# A nanobody against a loop and strand surface of Vibrio glyoxalase

A glycine in a surface loop of glyoxalase from Vibrio marks this binding site. Having no side chain, it lets a nanobody rest directly against the target's backbone, beside strands bearing both nonpolar and charged residues. All structures and outcomes here are model predictions, untested by experiment.

Target sequence: MTPSTKGVHHIGLTVSRLEESAKFFTGVLGWKEVKRNPDYPAIFVSDGTVMLTLWSTKTDSPTEFDRKANVGLHHLALLIETEELLVSLHERLKEEGVLIEFEPELVREGPAKHLMCYDPSGIRIEFFWAGV

Starting nanobody: QVQLVESGGGLVQPGGSLRLSCAASGIDISLNFVGWYRQAPGKQRELVARSSNDGFTLYADSVKGRFTISRDNDKSTVYLQMNSLKPEDTAVYYCNIRGFDAETLLRIDSWGQGTQVTVSS

Predicted starting complex, target first:
């Protein structure tokens, strides 16, 4: 039995700080801006494998991201190709003042490692190296 | 239809240099991520280098300081300059281009057929 889907094409995220969230992906993670919708507004970003479509909140008083209270996203995990890239990304996250929940550490017994941080809109993001 | 053709591989002594080329047709490389991967016999394919369209680069630790990825958008060509080559660099090297088309949102993930690099005394 083969799955009907072939992975994730894109994920849509509502963000409260559209330009800053887009710059987190492009400026810190090295992603590319694919396109903009100036009317919504929205900005689409990609690492070449997955695309995130970032859509601005439509209220002055948005509900904050809360993985424990809001039905929706608990976190977004992005795959990191090597352990060395995870380490260097951690250094860049610190240099850029990103809010880091925890630094690179083993997933259970390992060898996989991960770190957790937040984008400028408060969305919880994990960077995950699978140990291979 | 996207085609990627690698060239520039060959036999070289340890400490030597090679420059790999990847000629791309059917795609605008200036709008996409470009990269080089390699696969030695019996091993999984691994990242060597990747470059964004704005010049942001990543290298595997095993090649950092020795290899340089670059591109010439006008010639639609991606390069890998390999210096201080070691026997462990022996592998088939593959060019890769990835991205999303801004108008269609179609995913782009294209690979060449590879070029052999052999480093032996």
């Amino acid at each position: 039995m083969t799955p009907s889907t072939k992975g994730v094409h894109h994920i849509g995220l509502t963000v409260s700080r559209l330009e800053e969230s887009a710059k987190f992906f492009t400026g810190v993670l090295g992603w590319k801006e694919v396109k903009r919708n100036p009317d919504y507004p929205a900005i689409f970003v990609s690492d070449g494998t997955v695309m995130l479509t970032l859509w601005s909140t439509k209220t002055d008083s948005p509900t904050e991201f809360d993985r424990k209270a809001n039905v929706g996203l608990h976190h977004l995990a992005l795959l990191i190709e090597t352990e060395e890239l995870l380490v260097s990304l951690h250094e860049r996250l610190k240099e850029e003042g990103v809010l880091i929940e925890f630094e690179p550490e083993l997933v259970r017994e390992g060898p996989a490692k991960h770190l957790m941080c937040y984008d400028p809109s408060g969305i919880r993001i994990e960077f995950f190296w699978a140990g291979v | 239809q996207v085609q990627l053709v690698e060239s520039g591989g060959g036999l070289v002594q340890p400490g030597g240099s090679l420059r790999l080329s990847c000629a791309a047709s059917g795609i605008d490389i200036s709008l996409n991520f470009v990269g080089w991967y390699r696969q030695a016999p019996g091993k999984q394919r691994e990242l060597v280098a990747r470059s964004s369209n704005d010049g942001f680069t990543l290298y595997a630790d095993s090649v950092k300081g020795r290899f340089t990825i670059s591109r010439d958008n006008d010639k639609s060509t991606v390069y890998l300059q390999m210096n201080s080559l070691k026997p462990e660099d022996t592998a088939v090297y593959y060019c890769n281009i990835r991205g999303f088309d801004a108008e269609t949102l179609l995913r782009i993930d294209s690979w060449g057929q590879g070029t052999q690099v052999t480093v032996s005394s």

Numbering is sequential along each chain, not by an antibody scheme. Substitutions are always in the binder, and each candidate is compared with the current lead, initially the starting nanobody.

## G99->S and R107->Y

In CDR3, G99 grazes the target's loop glycine, G48, while R107 hydrogen-bonds to the backbone of target V8 and T49. With serine and tyrosine in their places, predicted binding is much weaker. No reliable pose emerges, so new contacts are unknown. Tyrosine probably cannot reproduce arginine's array of hydrogen-bond donors, though serine may contribute to the loss.

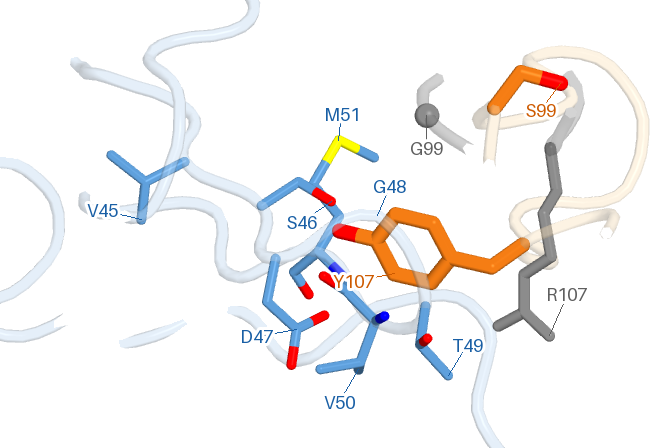
R107->Y and G99->S overlaid on the lead's pose, with old side chains gray, new ones orange, and target residues including G48 and T49 blue. Throughout, dashed lines are the polar contacts of just the one model drawn; the discussion ignores those that don't recur across predictions.

## F33->S, F100->P and R107->Y

F33 in CDR1 lies against target W31, K32, D47 and G48. F100 in CDR3 nestles among target H9, V34, S46, T49, V50 and M51. When both are replaced, along with the backbone-binding R107, predicted affinity decreases sharply. The binder cannot be placed with confidence, plausibly because neither serine nor proline covers the surface that a phenyl ring does.

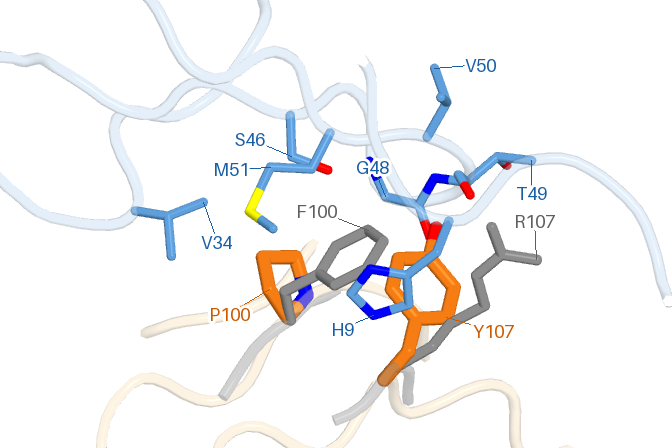
F100->P and R107->Y on the lead's pose, beside target H9, V34, T49 and M51.

## F33->Y and G99->H

This candidate adds a hydroxyl to the ring beside target W31 and D47, and puts histidine where G99 skims target G48. The modelled interaction gets far weaker, leaving no dependable structure. Both substitutions add bulk near the same target loop, so crowding is a reasonable explanation.

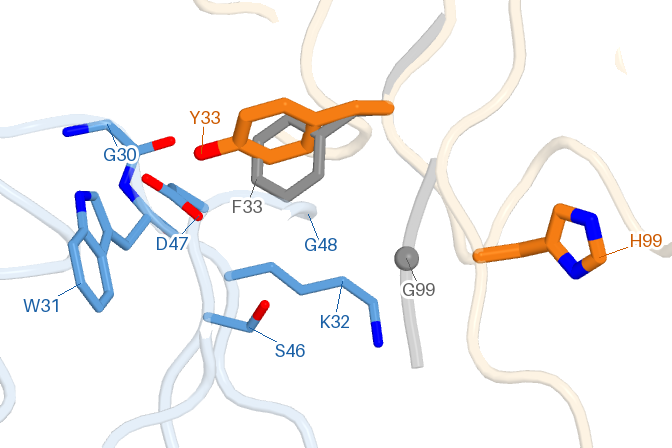
F33->Y and G99->H on the lead's pose, near target W31, K32, D47 and G48.

## R50->G, F56->W and G99->L

In CDR2, R50 forms a salt bridge with target E81, and F56 rests on target G30. They change together with G99, next to target G48. Predicted binding is far weaker, and the pose is uncertain. Glycine cannot keep the charge pair, and tryptophan or leucine may be too large for its space.

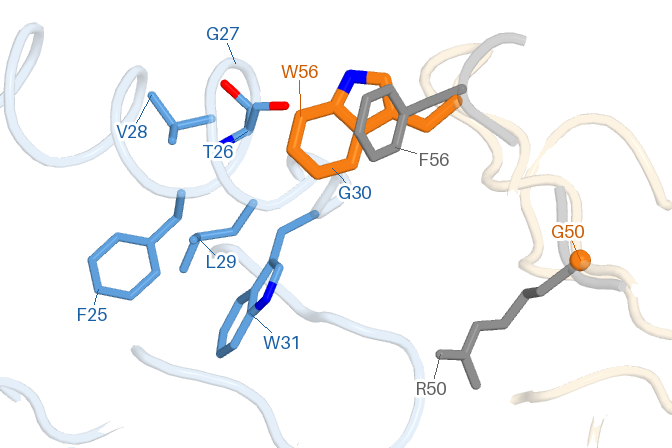
F56->W and R50->G on the lead's pose, with target F25 through W31.

## G99->H, L105->Q and R107->I

L105 makes a backbone hydrogen bond to target H9 and leans on target F44 and M51. It becomes glutamine, while G99 and R107 change beside target G48 and T49. A large decrease in predicted affinity follows, with no trustworthy pose. A polar amide probably suits the nonpolar patch poorly, and isoleucine's side chain cannot donate hydrogen bonds.

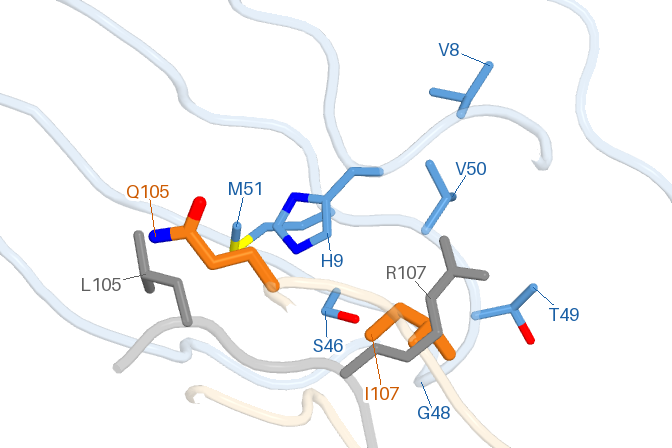
L105->Q and R107->I on the lead's pose, beside target V8, H9, T49 and M51.

## R98->K, G99->I and F100->P

These substitutions run consecutively through CDR3, where R98 and G99 meet target G48 and F100 reaches target V34 and M51. The modelled interaction gets much weaker, and its geometry is unresolved. Branched isoleucine followed by proline restricts the backbone, which could reshape CDR3 just as it loses a ring.

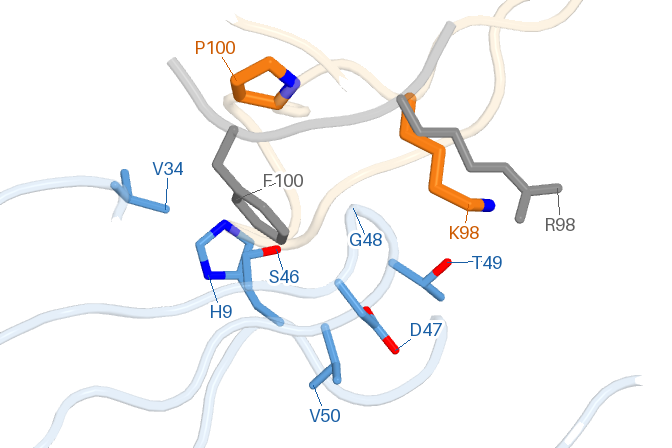
F100->P and R98->K on the lead's pose, with target H9, V34 and S46 through V50.

## F56->R and G99->D

Here charges replace the binder residues facing target G30 and G48, respectively. Predicted binding is much weaker than for the current lead. Without a credible pose the cause is conjecture, but charged groups are costly to bury, and aspartate might also be repelled by target D47.

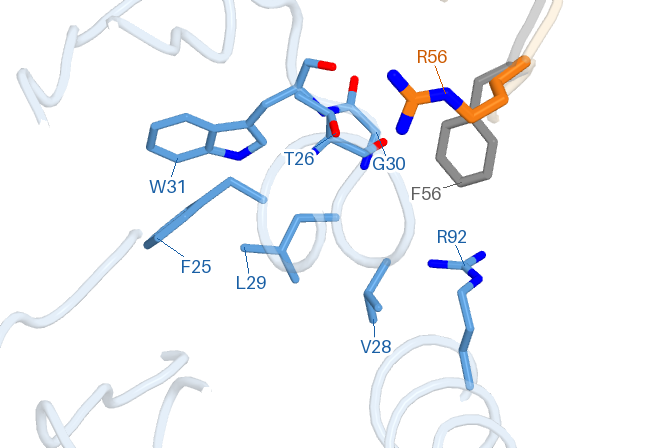
F56->R on the lead's pose, near target V28, L29, G30 and R92.

## F33->N, F56->Q and R107->N

Amides replace the F33 ring beside target W31, the F56 ring on target G30, and the arginine bonded to target V8 and T49. Predicted affinity decreases greatly, and no clear arrangement is found. Asparagine and glutamine offer little nonpolar surface, and asparagine probably lacks the reach of R107.

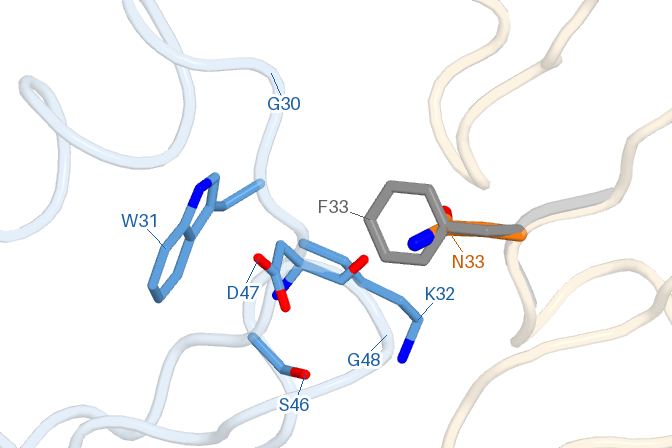
F33->N on the lead's pose, among target W31, K32, D47 and G48.

## S52->R, N53->L and L105->H

S52 brushes target G30, N53 lies against target K32, and L105 contacts target F44 and M51. After these substitutions the modelled interaction gets far weaker. The new contacts cannot be assigned. Arginine may crowd the CDR2 contact, while histidine may be too polar to stand in for leucine.

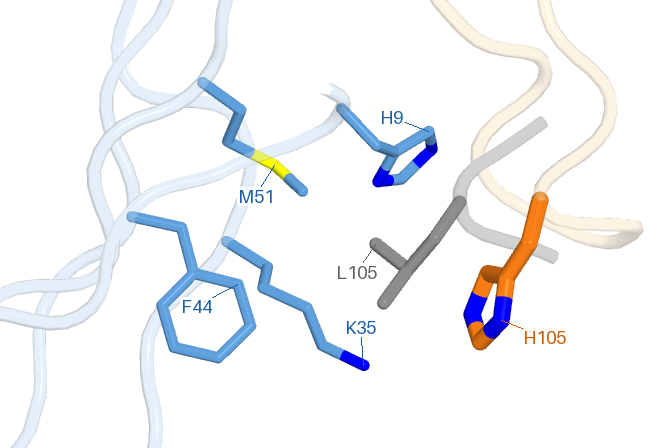
L105->H on the lead's pose, with target H9, K35, F44 and M51.

## F33->P and I108->L

F33 spans target W31, K32, D47 and G48, whereas I108 only skims target G48. This pair makes predicted binding much weaker, with no reliable placement. Proline is the likelier cause, since it removes both an aromatic ring and a backbone NH, but neither substitution is tried alone.

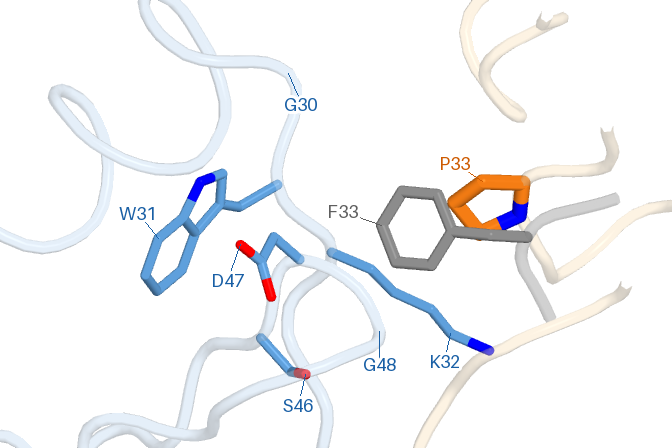
F33->P beside target W31, K32, D47 and G48.

## S52->A, L58->I and R98->A

S52 lightly contacts target G30, L58 meets L85 on a target helix, and R98 lies over target G48. Predicted affinity increases, and this candidate becomes the current lead.

I58 and A98 keep their predecessors' partners, while A52 has no steady contact. Binder R50 trades its salt bridge for a hydrogen bond to the backbone of target D47, and F56 gains target L29. Binder L31 loses its backbone hydrogen bond to target K32, and N53 loses its contact there. Trimming R98 may let the binder settle differently, although the credit belongs to the whole set.

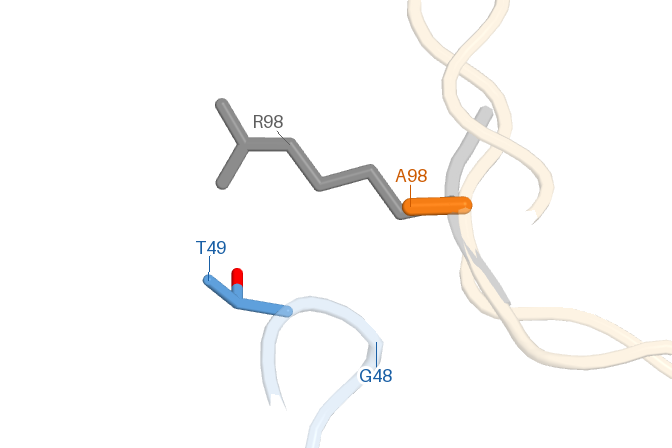
R98->A next to target G48 and T49.

## L31->K, N53->D and T57->I

L31 now only grazes target K32, and neither N53 nor T57 touches the target consistently. The modelled interaction gets stronger, so all three substitutions are carried forward. K31 and D53 make slight contact with target K32, while I57 has no steady partner. Aspartate may be attracted to that lysine, but the contacts do not clearly explain the gain.

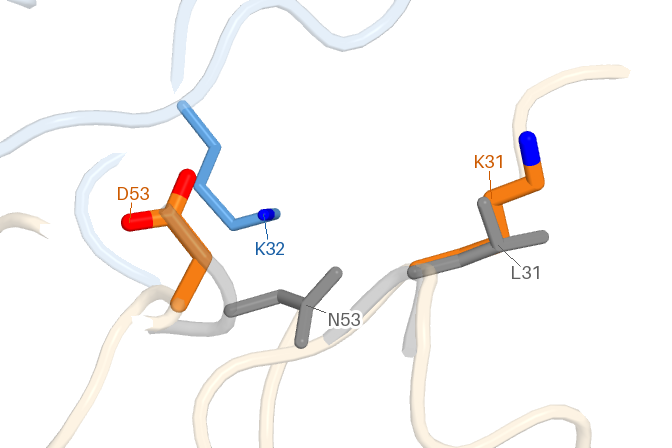
L31->K and N53->D around target K32.

## S30->Y, R50->G and D101->T

S30 and D101 make glancing contact with target K32 and V34, respectively, and R50 bonds to the backbone of target D47. Predicted binding is far weaker, and the lead stands. Y30 gains a backbone hydrogen bond to target K32 and T101 still brushes target V34, but G50 has no stable contact. Binder F56 and A102 also lose target L29 and V34, respectively. Removing the arginine plausibly loosens the wider interface.

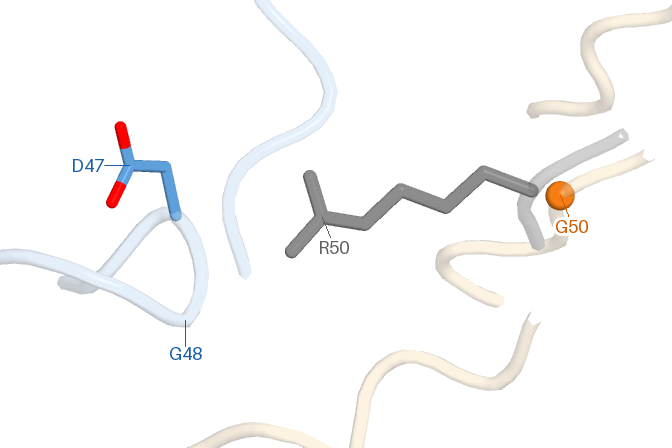
R50->G with target D47 and G48.

## N32->L and F33->T

N32 just reaches target K32, while F33 in the current lead covers target G30 through K32 and S46 through G48. With leucine and threonine, predicted affinity decreases steeply, and no dependable pose remains. Threonine is probably too small to bridge those target segments.

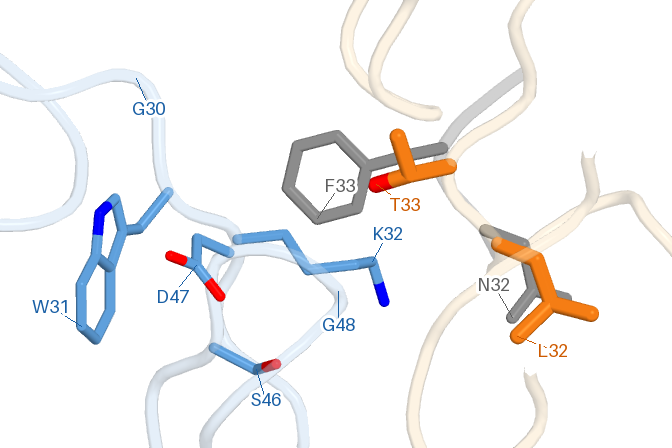
F33->T and N32->L near target W31, K32, D47 and G48.

## F33->H and R50->N

Histidine replaces the same bridging ring, and asparagine replaces the arginine bonded to target D47. The modelled interaction gets much weaker. H33 retains target W31, K32 and D47 but not G30, S46 or G48, and N50 makes no lasting contact. A smaller, more polar ring and a shorter hydrogen-bond donor may each carry part of the cost.

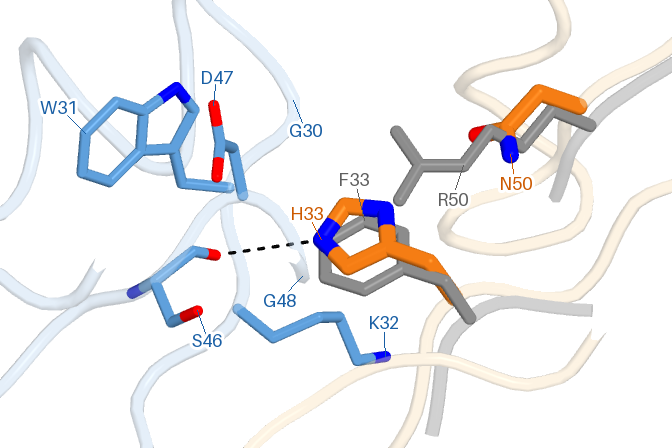
F33->H and R50->N beside target G30 through K32 and S46 through G48.

## N32->Y and A98->E

N32 sits at the fringe of target K32, and A98 rests against target G48. Predicted binding is weaker, so the lead is retained. Y32 and E98 keep much the same contacts, which therefore do not explain the decline. One possibility is that glutamate's charge is unwelcome against a loop bearing backbone carbonyls and target D47.

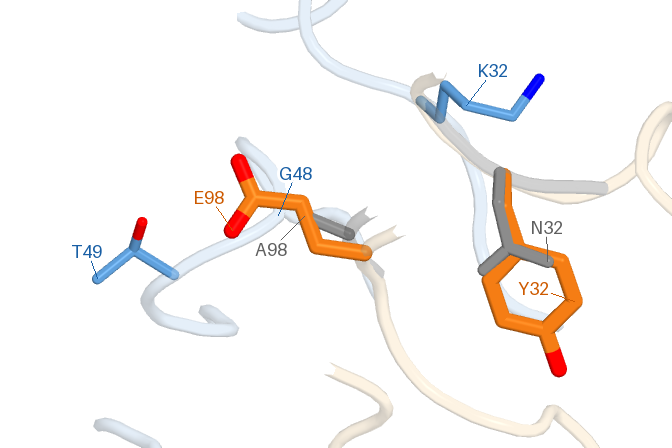
A98->E and N32->Y with target K32, G48 and T49.

## N32->Y and G55->K

The same tyrosine substitution beside target K32 is now paired with lysine at G55, which has no regular target contact. Predicted affinity increases, and both are kept.

Y32 still only brushes target K32, and K55 finds no steady partner. However, binder F56 moves off target L29 and onto target G27 and V28, perhaps because replacing the neighbouring glycine alters the CDR2 turn. Since Y32 is tolerated here, E98 looks the likelier liability in the previous candidate.

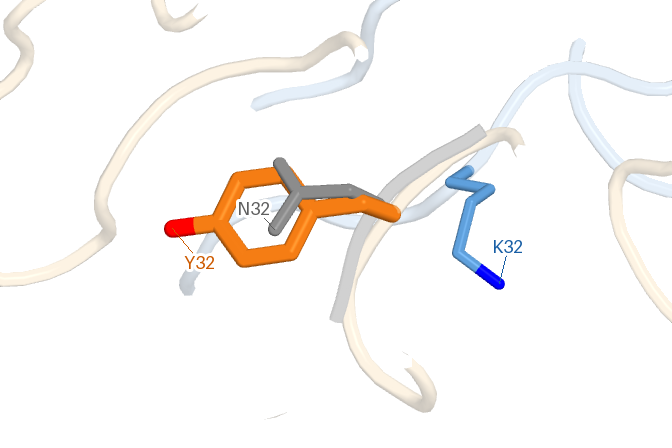
N32->Y beside target K32.

## The resulting nanobody

This last candidate is the best overall, with far stronger predicted binding than the start. It carries L31->K, N32->Y, S52->A, N53->D, G55->K, T57->I, L58->I and R98->A.

Final sequence: QVQLVESGGGLVQPGGSLRLSCAASGIDISKYFVGWYRQAPGKQRELVARSADDKFIIYADSVKGRFTISRDNDKSTVYLQMNSLKPEDTAVYYCNIAGFDAETLLRIDSWGQGTQVTVSS

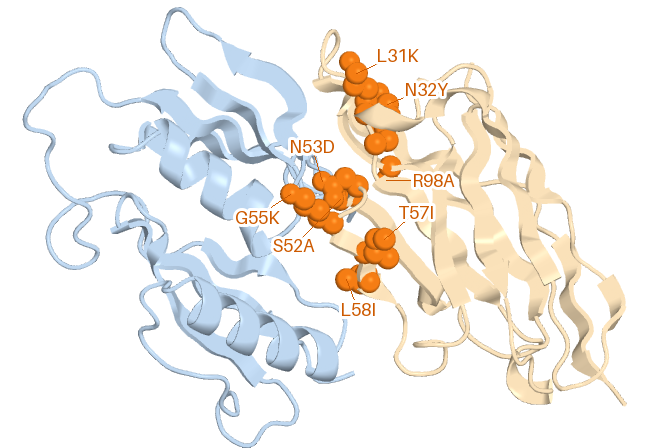
The whole final complex, with the target pale blue, the binder pale orange, and side chains that differ from the start as orange spheres.

## What this target wants from a binder

The predictions favor phenylalanine at binder positions 33 and 100, flanking the target's G48 loop, and nonpolar L105 against target F44 and M51. They also favor long hydrogen-bond donors, with R50 and R107 reaching the backbone of target D47 and G48. Aromatic F56 covers target G27, V28 and G30, and aliphatic I58 meets target L85. Backbone hydrogen bonds link binder A52, A102 and L105 to target K32, K35 and H9, respectively.

Beside target G48, the preferred designs keep the binder small, with A98 and G99. Every candidate that replaces F33, R50, G99, F100, L105 or R107 has much weaker predicted binding, although substitutions always come in groups and individual blame remains an inference. The predictions thus favor preserving this core, avoiding bulk at 99 and negative charge at 98, and varying the lightly engaged edges of CDR1 and CDR2.